A binder for this site on an Actinomycetes glyoxalase faces a mixed chemical surface: strands that carry aromatic rings beside acidic side chains, bordered by loops rich in glycine and proline. It has to cover nonpolar groups without leaving the nearby polar ones short of partners.

The target sequence is: MASPARGKVTWFELASSDVARAAEFYGELFGWEFNGDVDIYLAASPVEGGIAGGIIPATPDVGSYATFGVEVDDVDDTYARALDKGATSVVAPTDNPGGVRSAYLRDADGSLFAIYRFGASSS

The starting binder, a nanobody of 117 residues, is: QLQLVESGGGLVQAGGSLRLSCTASGSTYDMGWFRQGPGKEREFVAVIRWSDGSTYYVDSVKGRFTISRDNAKNTLYLQMNSLKSEDTAVYYCAAGGSPLTGKWAYWGKGTRVTVSS

Here is the predicted structure of the unmutated complex.
């Protein structure tokens, strides 16, 4: 019996109602460096032995969260299989600027997660 | 604060080559090249991953363009071979991309590439 490929968590994402305050908090607490535009997105500089991530502004619909992204071989296939297993869609598979295809879902218990793959064509 | 400075653009005849450089000051991130042709939206060209150095290209440049970086010099490169008129664009260096949203934290000011027939 073939087992599914073991997925890697390779990204973290924070959504915050005050991105600058969140960056200051994590910077003071863990020494993380953040760069970018507080109104759009801050990238966290990767730390040796860790994973990269960033902070985005929270939206009223979803609110503040901490989540993760799994890099997968095929976003559309994984998304469809997740729905078949009782996940719900938050953002359907989308080609984003920057050569990445991604989707956000909640598992059956409501926990948010994301999947992505680099190399997808963008419009 | 990370600053990105591109260079190497210019006028070149179709079939020719150019090498773009982007000097980065500061931390290491996923880095990439984008371009914006006349009357077009900015489009992805290539990315090199921070984690393992793996690279990805838009199909229209695959086999002709090569992204690379020199970590000792904090410099990102784009070697562009077999240039076509369709490659005419302002080329932008970018750093700190989110694979979930496609937003990038830093952008250079761009360097112009013109490919004449």
């Amino acid at each position: 019996m073939a087992s599914p490929a073991r997925g890697k968590v390779t990204w973290f994402e924070l959504a915050s109602s005050d991105v600058a305050r969140a960056a200051e908090f994590y910077g003071e607490l863990f020494g993380w460096e953040f760069n970018g535009d507080v109104d759009i997105y801050l990238a966290a500089s990767p730390v040796e032995g860790g994973i990269a991530g960033g902070i985005i502004p929270a939206t009223p619909d979803v609110g503040s969260y901490a989540t993760f992204g799994v890099e997968v071989d095929d976003v559309d296939d994984t998304y469809a299989r997740a729905l078949d297993k009782g996940a719900t869609s938050v953002v359907a598979p989308t080609d984003n600027p920057g050569g990445v295809r991604s989707a956000y879902l909640r598992d059956a218990d409501g926990s948010l997660f994301a999947i992505y793959r680099f190399g997808a064509s963008s419009s | 604060q990370l600053q990105l400075v591109e260079s190497g653009g210019g006028l070149v005849q179709a079939g020719g080559s150019l090498r773009l450089s982007c000097t980065a000051s500061g931390s290491t991130y996923d880095m990439g090249w984008f371009r914006q042709g006349p009357g077009k939206e900015r489009e992805f060209v290539a990315v090199i991953r921070w984690s393992d150095g793996s690279t990805y290209y838009v199909d229209s440049v695959k086999g002709r363009f090569t992204i690379s970086r020199d970590n000792a010099k904090n410099t990102l490169y784009l070697q562009m071979n077999s240039l076509k008129s369709e490659d005419t664009a302002v080329y932008y260096c970018a750093a700190g991309g989110s694979p979930l949203t496609g937003k990038w934290a830093y952008w250079g000011k761009g360097t112009r590439v013109t490919v004449s027939s």

Numbering runs sequentially along each chain and follows no antibody scheme. Every structure and every effect on binding described here comes from computation, not experiment. Each candidate is built on, and compared with, the best design so far, called the reference. Substitutions are always in the binder.

Is G102->M predicted to make the binder less effective at binding the target?

Prediction: Yes, far less effective. Glycine only grazes target N96 and P97, while methionine rests against both. Since the added contact does not help, this loop position may need glycine's small size or backbone freedom.

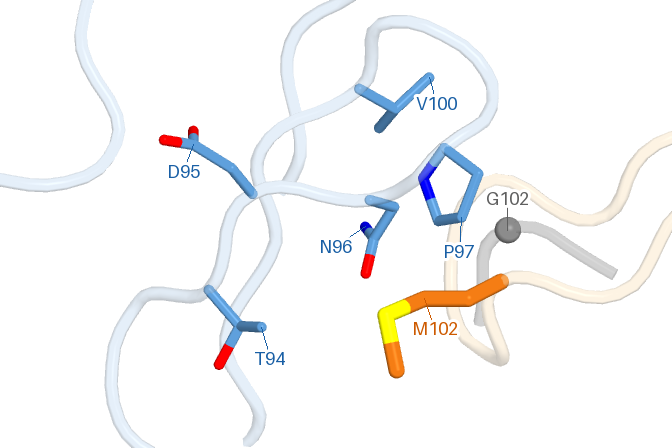
G102->M is shown near target N96, P97 and V100, with the old side chain gray, the new one orange and target residues blue. Here and below, any dashes link polar atoms that lie close in one sampled model; only those that persist from model to model count as bonds in the text.

Would P99->I tighten or loosen the modelled grip on the target?

Prediction: Loosen it greatly. Isoleucine meets the same target rings as proline, W11, Y116 and F118. Binder Y106 gains a hydrogen bond to the backbone of target G36, but binder G96 loses its backbone hydrogen bond to target Y41. Proline's rigidity probably helps shape the loop.

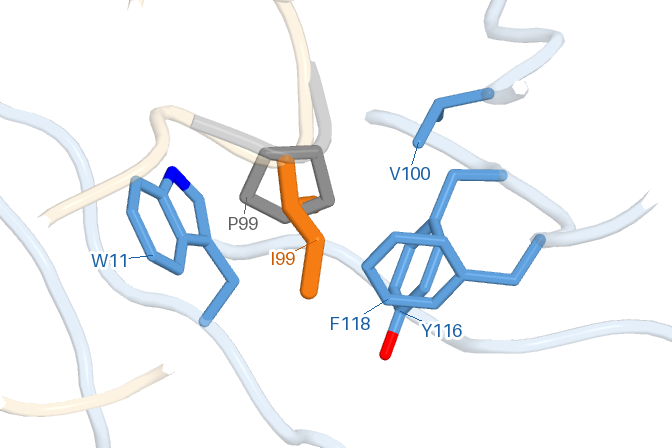
P99->I is shown with target W11, Y116 and F118.

Does A105->Q bring about stronger predicted binding than the reference?

Prediction: No, binding weakens. Glutamine keeps alanine's contact with target Y41, hydrogen-bonds to its backbone and reaches target G36. However, the bond from binder G96 to target Y41 is lost, suggesting that the longer side chain disturbs the neighbouring fit.

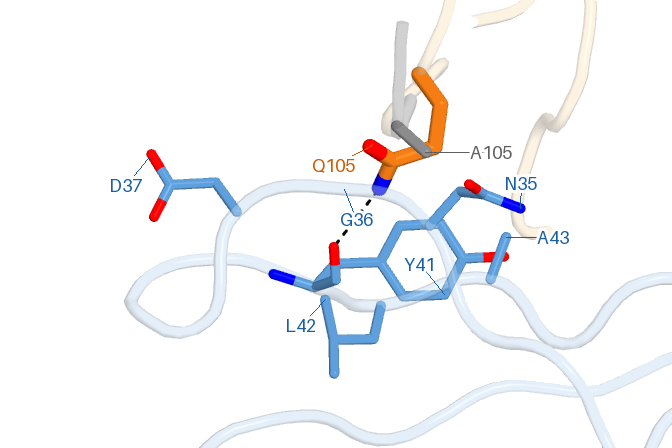
A105->Q is shown with target N35, G36 and Y41.

Is Y29->N/K103->Y a gain, a loss or neutral for computed binding?

Prediction: A gain, and this candidate becomes the reference. Tyrosine 29 hydrogen-bonds to target N35 and S45; asparagine gives up those bonds and sits against target P46 and A52. Position 103 touches target I40 and Y41 either way. Binder W50 gains contact with target G50 and I51, and binder R49 with target Y116. The binder may settle more closely, but neither substitution is tested alone.

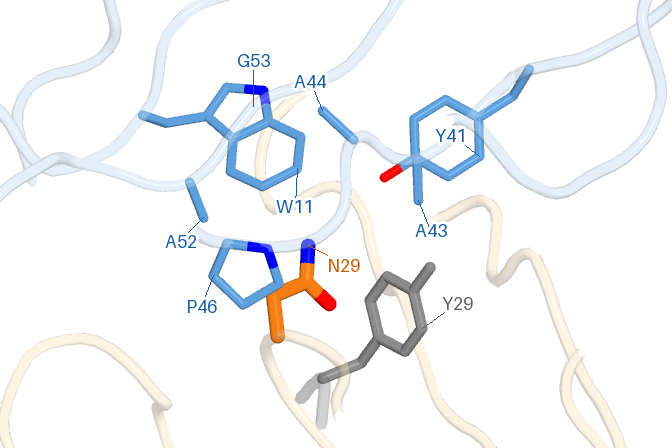
Y29->N is shown with target A43, P46 and A52.

Which label fits the expected effect of S51->V: beneficial, detrimental or neutral?

Prediction: Neutral. Serine has no steady partner, whereas valine reaches target T10. That small contact makes no clear difference here, and the reference keeps serine.

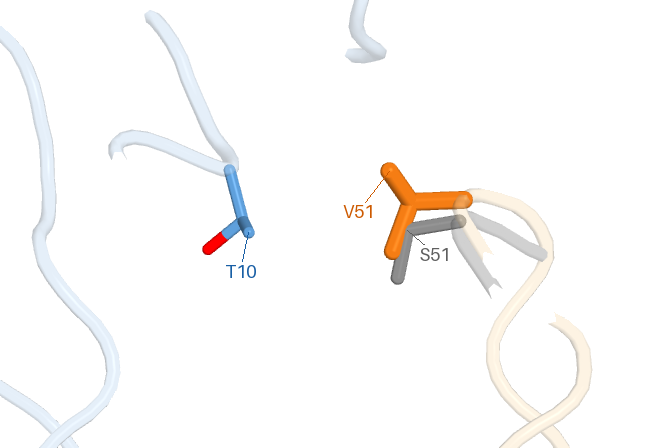
S51->V is shown with target T10.

Does W104->Y leave the binder less effective in the model?

Prediction: No, more effective, and the substitution is carried forward. Tryptophan only brushes target G98, and tyrosine only brushes target Y41. Such faint contacts do not explain the improvement.

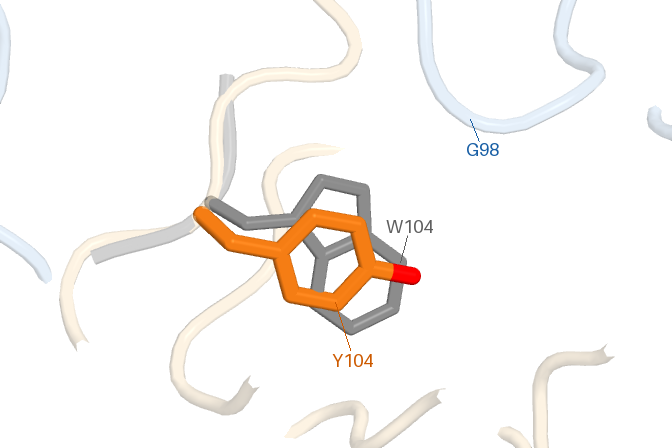
W104->Y is shown with target G98.

Would G102->A/Y104->F tighten or loosen the predicted grip?

Prediction: Loosen it greatly. Alanine presses on target N96 and P97, which glycine merely skims, while phenylalanine trades a faint contact with target Y41 for one with G98. Binder R49 loses its hold on target Y116, and binder W50 leaves target A52. The result echoes G102->M, although removing the tyrosine hydroxyl may also matter.

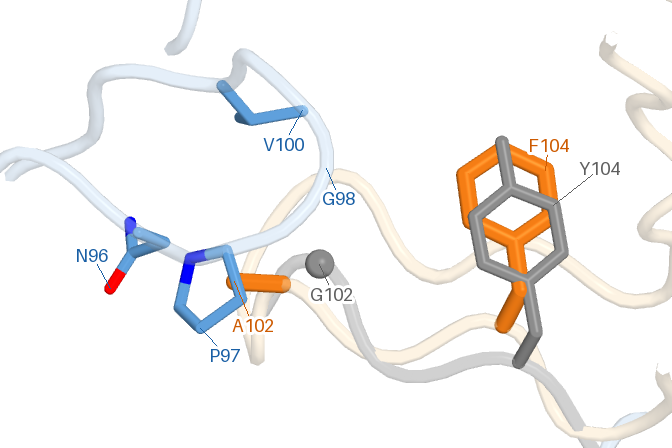
G102->A/Y104->F is shown with target N96, P97 and G98.

Is S98->Y/T101->L expected to bind more strongly than the reference?

Prediction: No, binding weakens. Serine lies against target W11 and Y41; tyrosine also reaches target I56 and hydrogen-bonds to target E13 and Y104. Position 101 stays at the fringe, and binder W50 loses target A52. The new bonds may not repay the cost of fitting a large ring and displacing water, though leucine could share the blame.

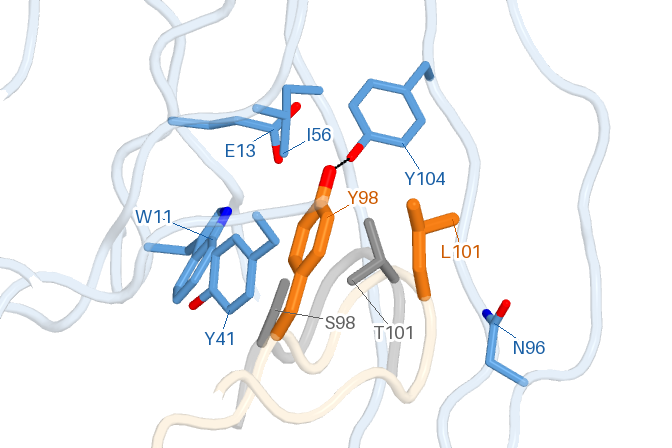
S98->Y/T101->L is shown with target W11, E13, Y41 and Y104.

Does R49->W/T101->S count as a gain, a loss or neutral for modelled binding?

Prediction: A large loss. Arginine forms a salt bridge with target E71, hydrogen-bonds to target Y116 and lies along that ring and target F118. Tryptophan keeps the ring contacts and hydrogen-bonds to E71, but loses the charge pairing and the bond to Y116. That seems the likelier cause, since position 101 hardly meets the target, but the effects are not separated.

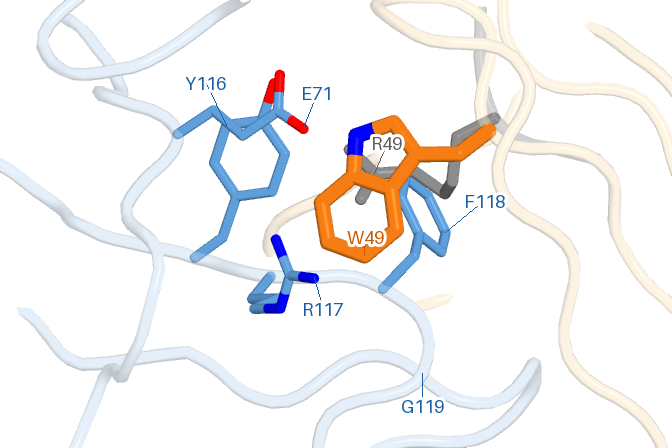
R49->W is shown with target E71, Y116 and F118, the old binder laid onto the new pose.

Is R49->M/L100->T predicted to be beneficial, detrimental or neutral?

Prediction: Strongly detrimental. Of arginine's partners, methionine retains only target F118. Leucine nestles among target W11, E13, Y104, A114 and Y116; threonine hydrogen-bonds to target W11, E13 and Y104 but gives up most of that close fit. Both the lost salt bridge and the poorer filling of a largely aromatic pocket plausibly contribute.

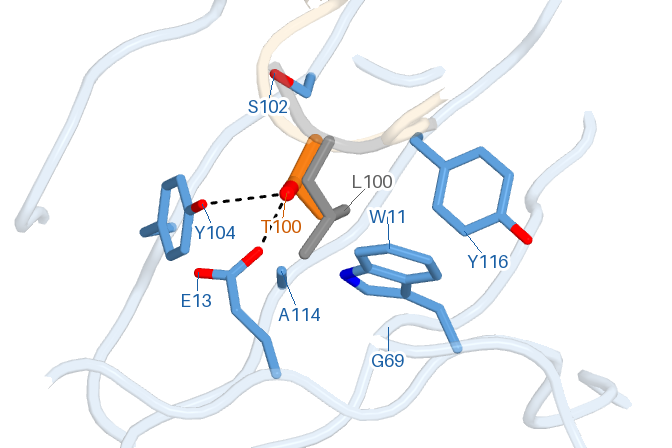
L100->T is shown with target W11, E13, Y104, A114 and Y116.

Does R49->D make computed binding less effective?

Prediction: Yes, less effective. Aspartate still touches target F118, but leaves target Y116 and puts a negative charge near target E71. Binder D52 also loses a salt bridge with target K8. Exchanging attraction for repulsion is a likely cost.

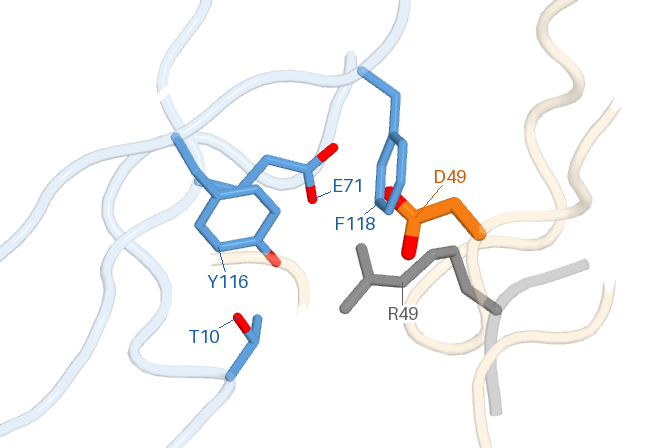
R49->D is shown with target E71, Y116 and F118.

Would Y56->N tighten or loosen the expected hold on the target?

Prediction: Loosen it. Asparagine stays against target F118 but lacks tyrosine's hydrogen bond to target E71. Binder R49 also parts from target Y116, and binder A105 from target Y41. The tyrosine ring may help keep the nearby arginine in place.

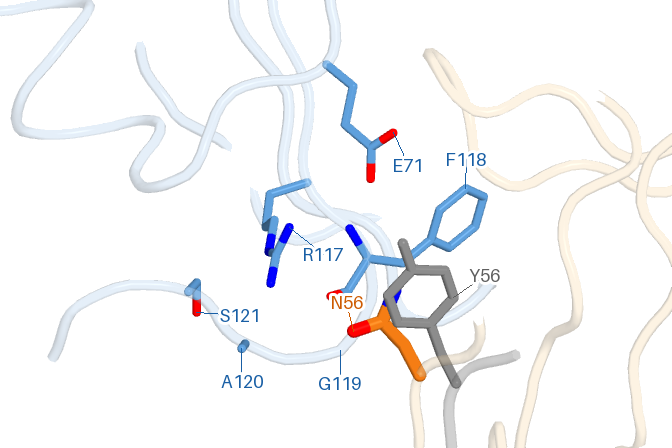
Y56->N is shown with target E71, F118 and G119.

Does S51->V/Y103->K give stronger modelled binding than the reference?

Prediction: Yes, stronger binding results, and both substitutions are carried forward. Valine adds contact with target T10. The restored lysine touches target Y41, where tyrosine also touches I40. Binder W50 loses target G50, and binder D52 loses its salt bridge with target K8. Valine alone is neutral on an earlier reference, which hints at lysine or the combination, but the contacts offer no clear reason.

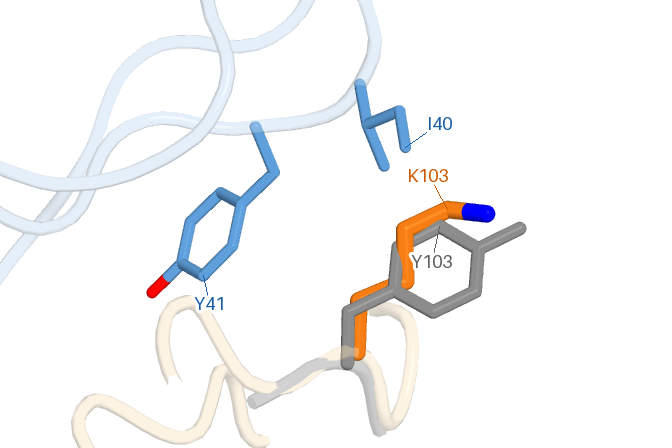
Y103->K is shown with target I40 and Y41.

For predicted binding, is G97->A/T101->N a gain, a loss or neutral?

Prediction: A large loss. Position 97 still only skims target W11 and Y41, and position 101 remains loosely beside target N96 and P97. Elsewhere, binder R49 lies less closely against target Y116, and binder W50 leaves target A52. The local contacts explain little; an altered loop shape is one possibility.

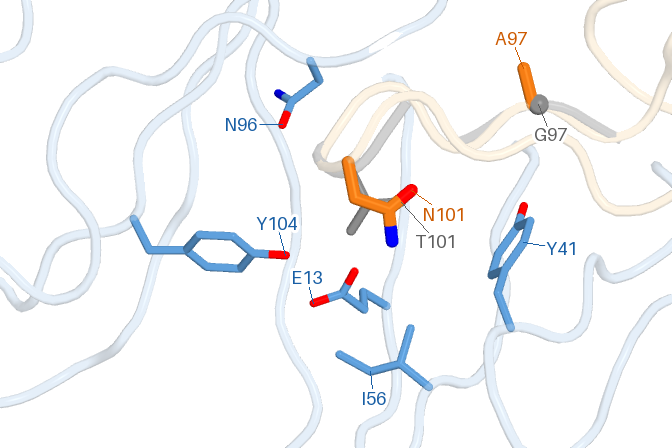
G97->A/T101->N is shown with target E13, Y41, I56 and N96.

Is the computed effect of A105->H beneficial, detrimental or neutral?

Prediction: Strongly detrimental. Histidine abandons alanine's contact with target Y41 for target G36, D37 and I40. Although binder D52 regains its salt bridge, binder N29, S98 and K103 lose target A52, W11 and Y41, respectively. As with glutamine, extra bulk here seems to unseat other residues.

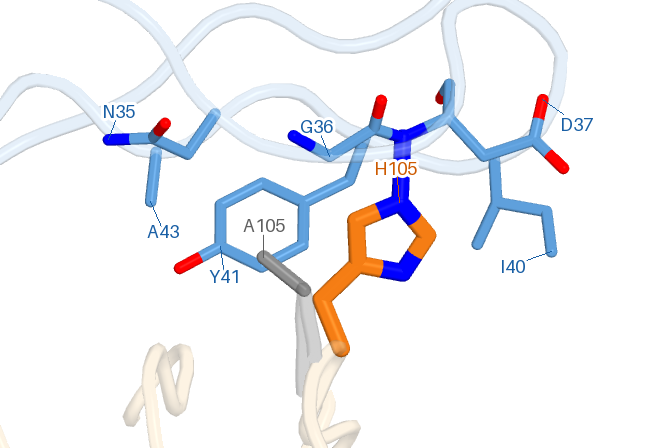
A105->H is shown with target G36, D37, I40 and Y41.

Is T28->Y/Y56->V expected to render the binder less effective?

Prediction: Yes, far less effective. Position 28 scarcely reaches target P46 with either side chain, and valine keeps tyrosine's contact with target F118. Yet binder R49 loses target Y116, as it does with Y56->N. This fits a supporting role for binder Y56, without excluding a cost at position 28.

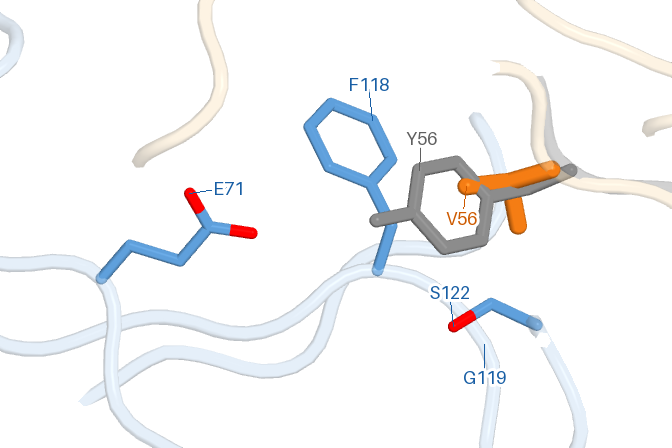
Y56->V is shown with target E71, F118 and G119.

Would Y106->I tighten or loosen the computed grip?

Prediction: Tighten it, making this the new reference. Isoleucine stays against target N35, giving up tyrosine's hydrogen bond to it and the contact with target G36. Binder Q1 now also meets target N35, so the smaller side chain may let the binder's N-terminus approach.

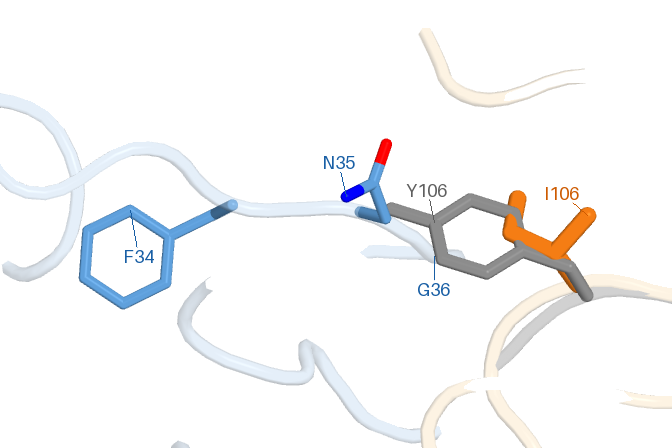
Y106->I is shown with target F34, N35 and G36.

Which label suits R49->I in the model: beneficial, detrimental or neutral?

Prediction: Detrimental. Isoleucine keeps contact with target F118 but loses the salt bridge to target E71 and the hydrogen bond to target Y116. Binder D52 now lies near the like-charged E71, and binder V51 leaves target T10. Nonpolar contact alone apparently cannot replace arginine's reach and charge.

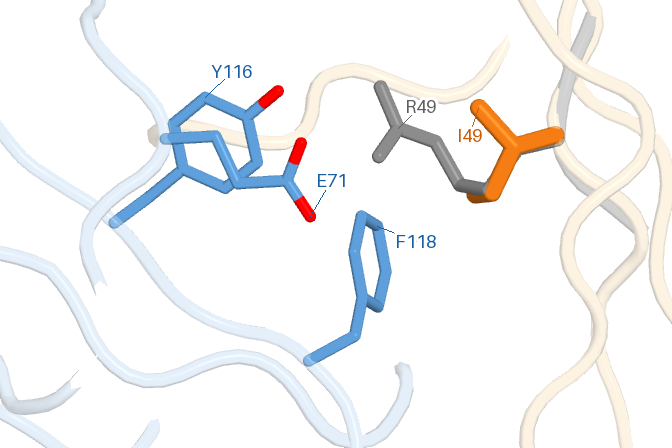
R49->I is shown with target E71, Y116 and F118.

The best design overall is Y29->N/S51->V/W104->Y/Y106->I, with position 103 back at its original lysine. Its predicted binding is far better than that of the start, and its interface is modelled with confidence.

Its sequence is: QLQLVESGGGLVQAGGSLRLSCTASGSTNDMGWFRQGPGKEREFVAVIRWVDGSTYYVDSVKGRFTISRDNAKNTLYLQMNSLKSEDTAVYYCAAGGSPLTGKYAIWGKGTRVTVSS

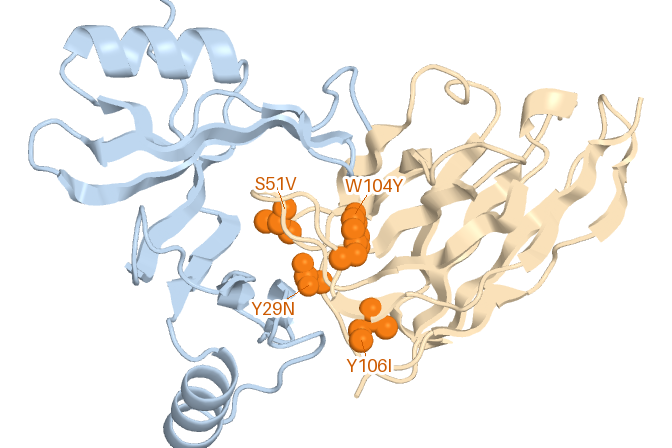
The whole final complex is shown with the target pale blue, the binder pale orange and the side chains that differ from the start as orange spheres.

The predictions favor a binder that covers the target's aromatic strands with a closely fitted nonpolar loop. Binder P99 lies against target W11, Y116 and F118, and binder L100 fills the adjoining pocket. Beside them, binder R49 pairs with target E71 and bonds to target Y116, apparently supported by the ring of binder Y56.

Around that core, the favored binder has glycine at 102, alanine at 105, tyrosine at 104 and isoleucine at 106. It also carries N29, V51 and K103, although their support comes only from paired substitutions.

The predictions argue against removing the charge at binder position 49, replacing P99 or Y56, or enlarging G102 or A105. Paired substitutions also caution against a small polar residue at 100 and added bulk at 97 or 98. Extra contacts and hydrogen bonds are an unreliable guide on this surface, where several candidates gain them and are still predicted to bind more weakly.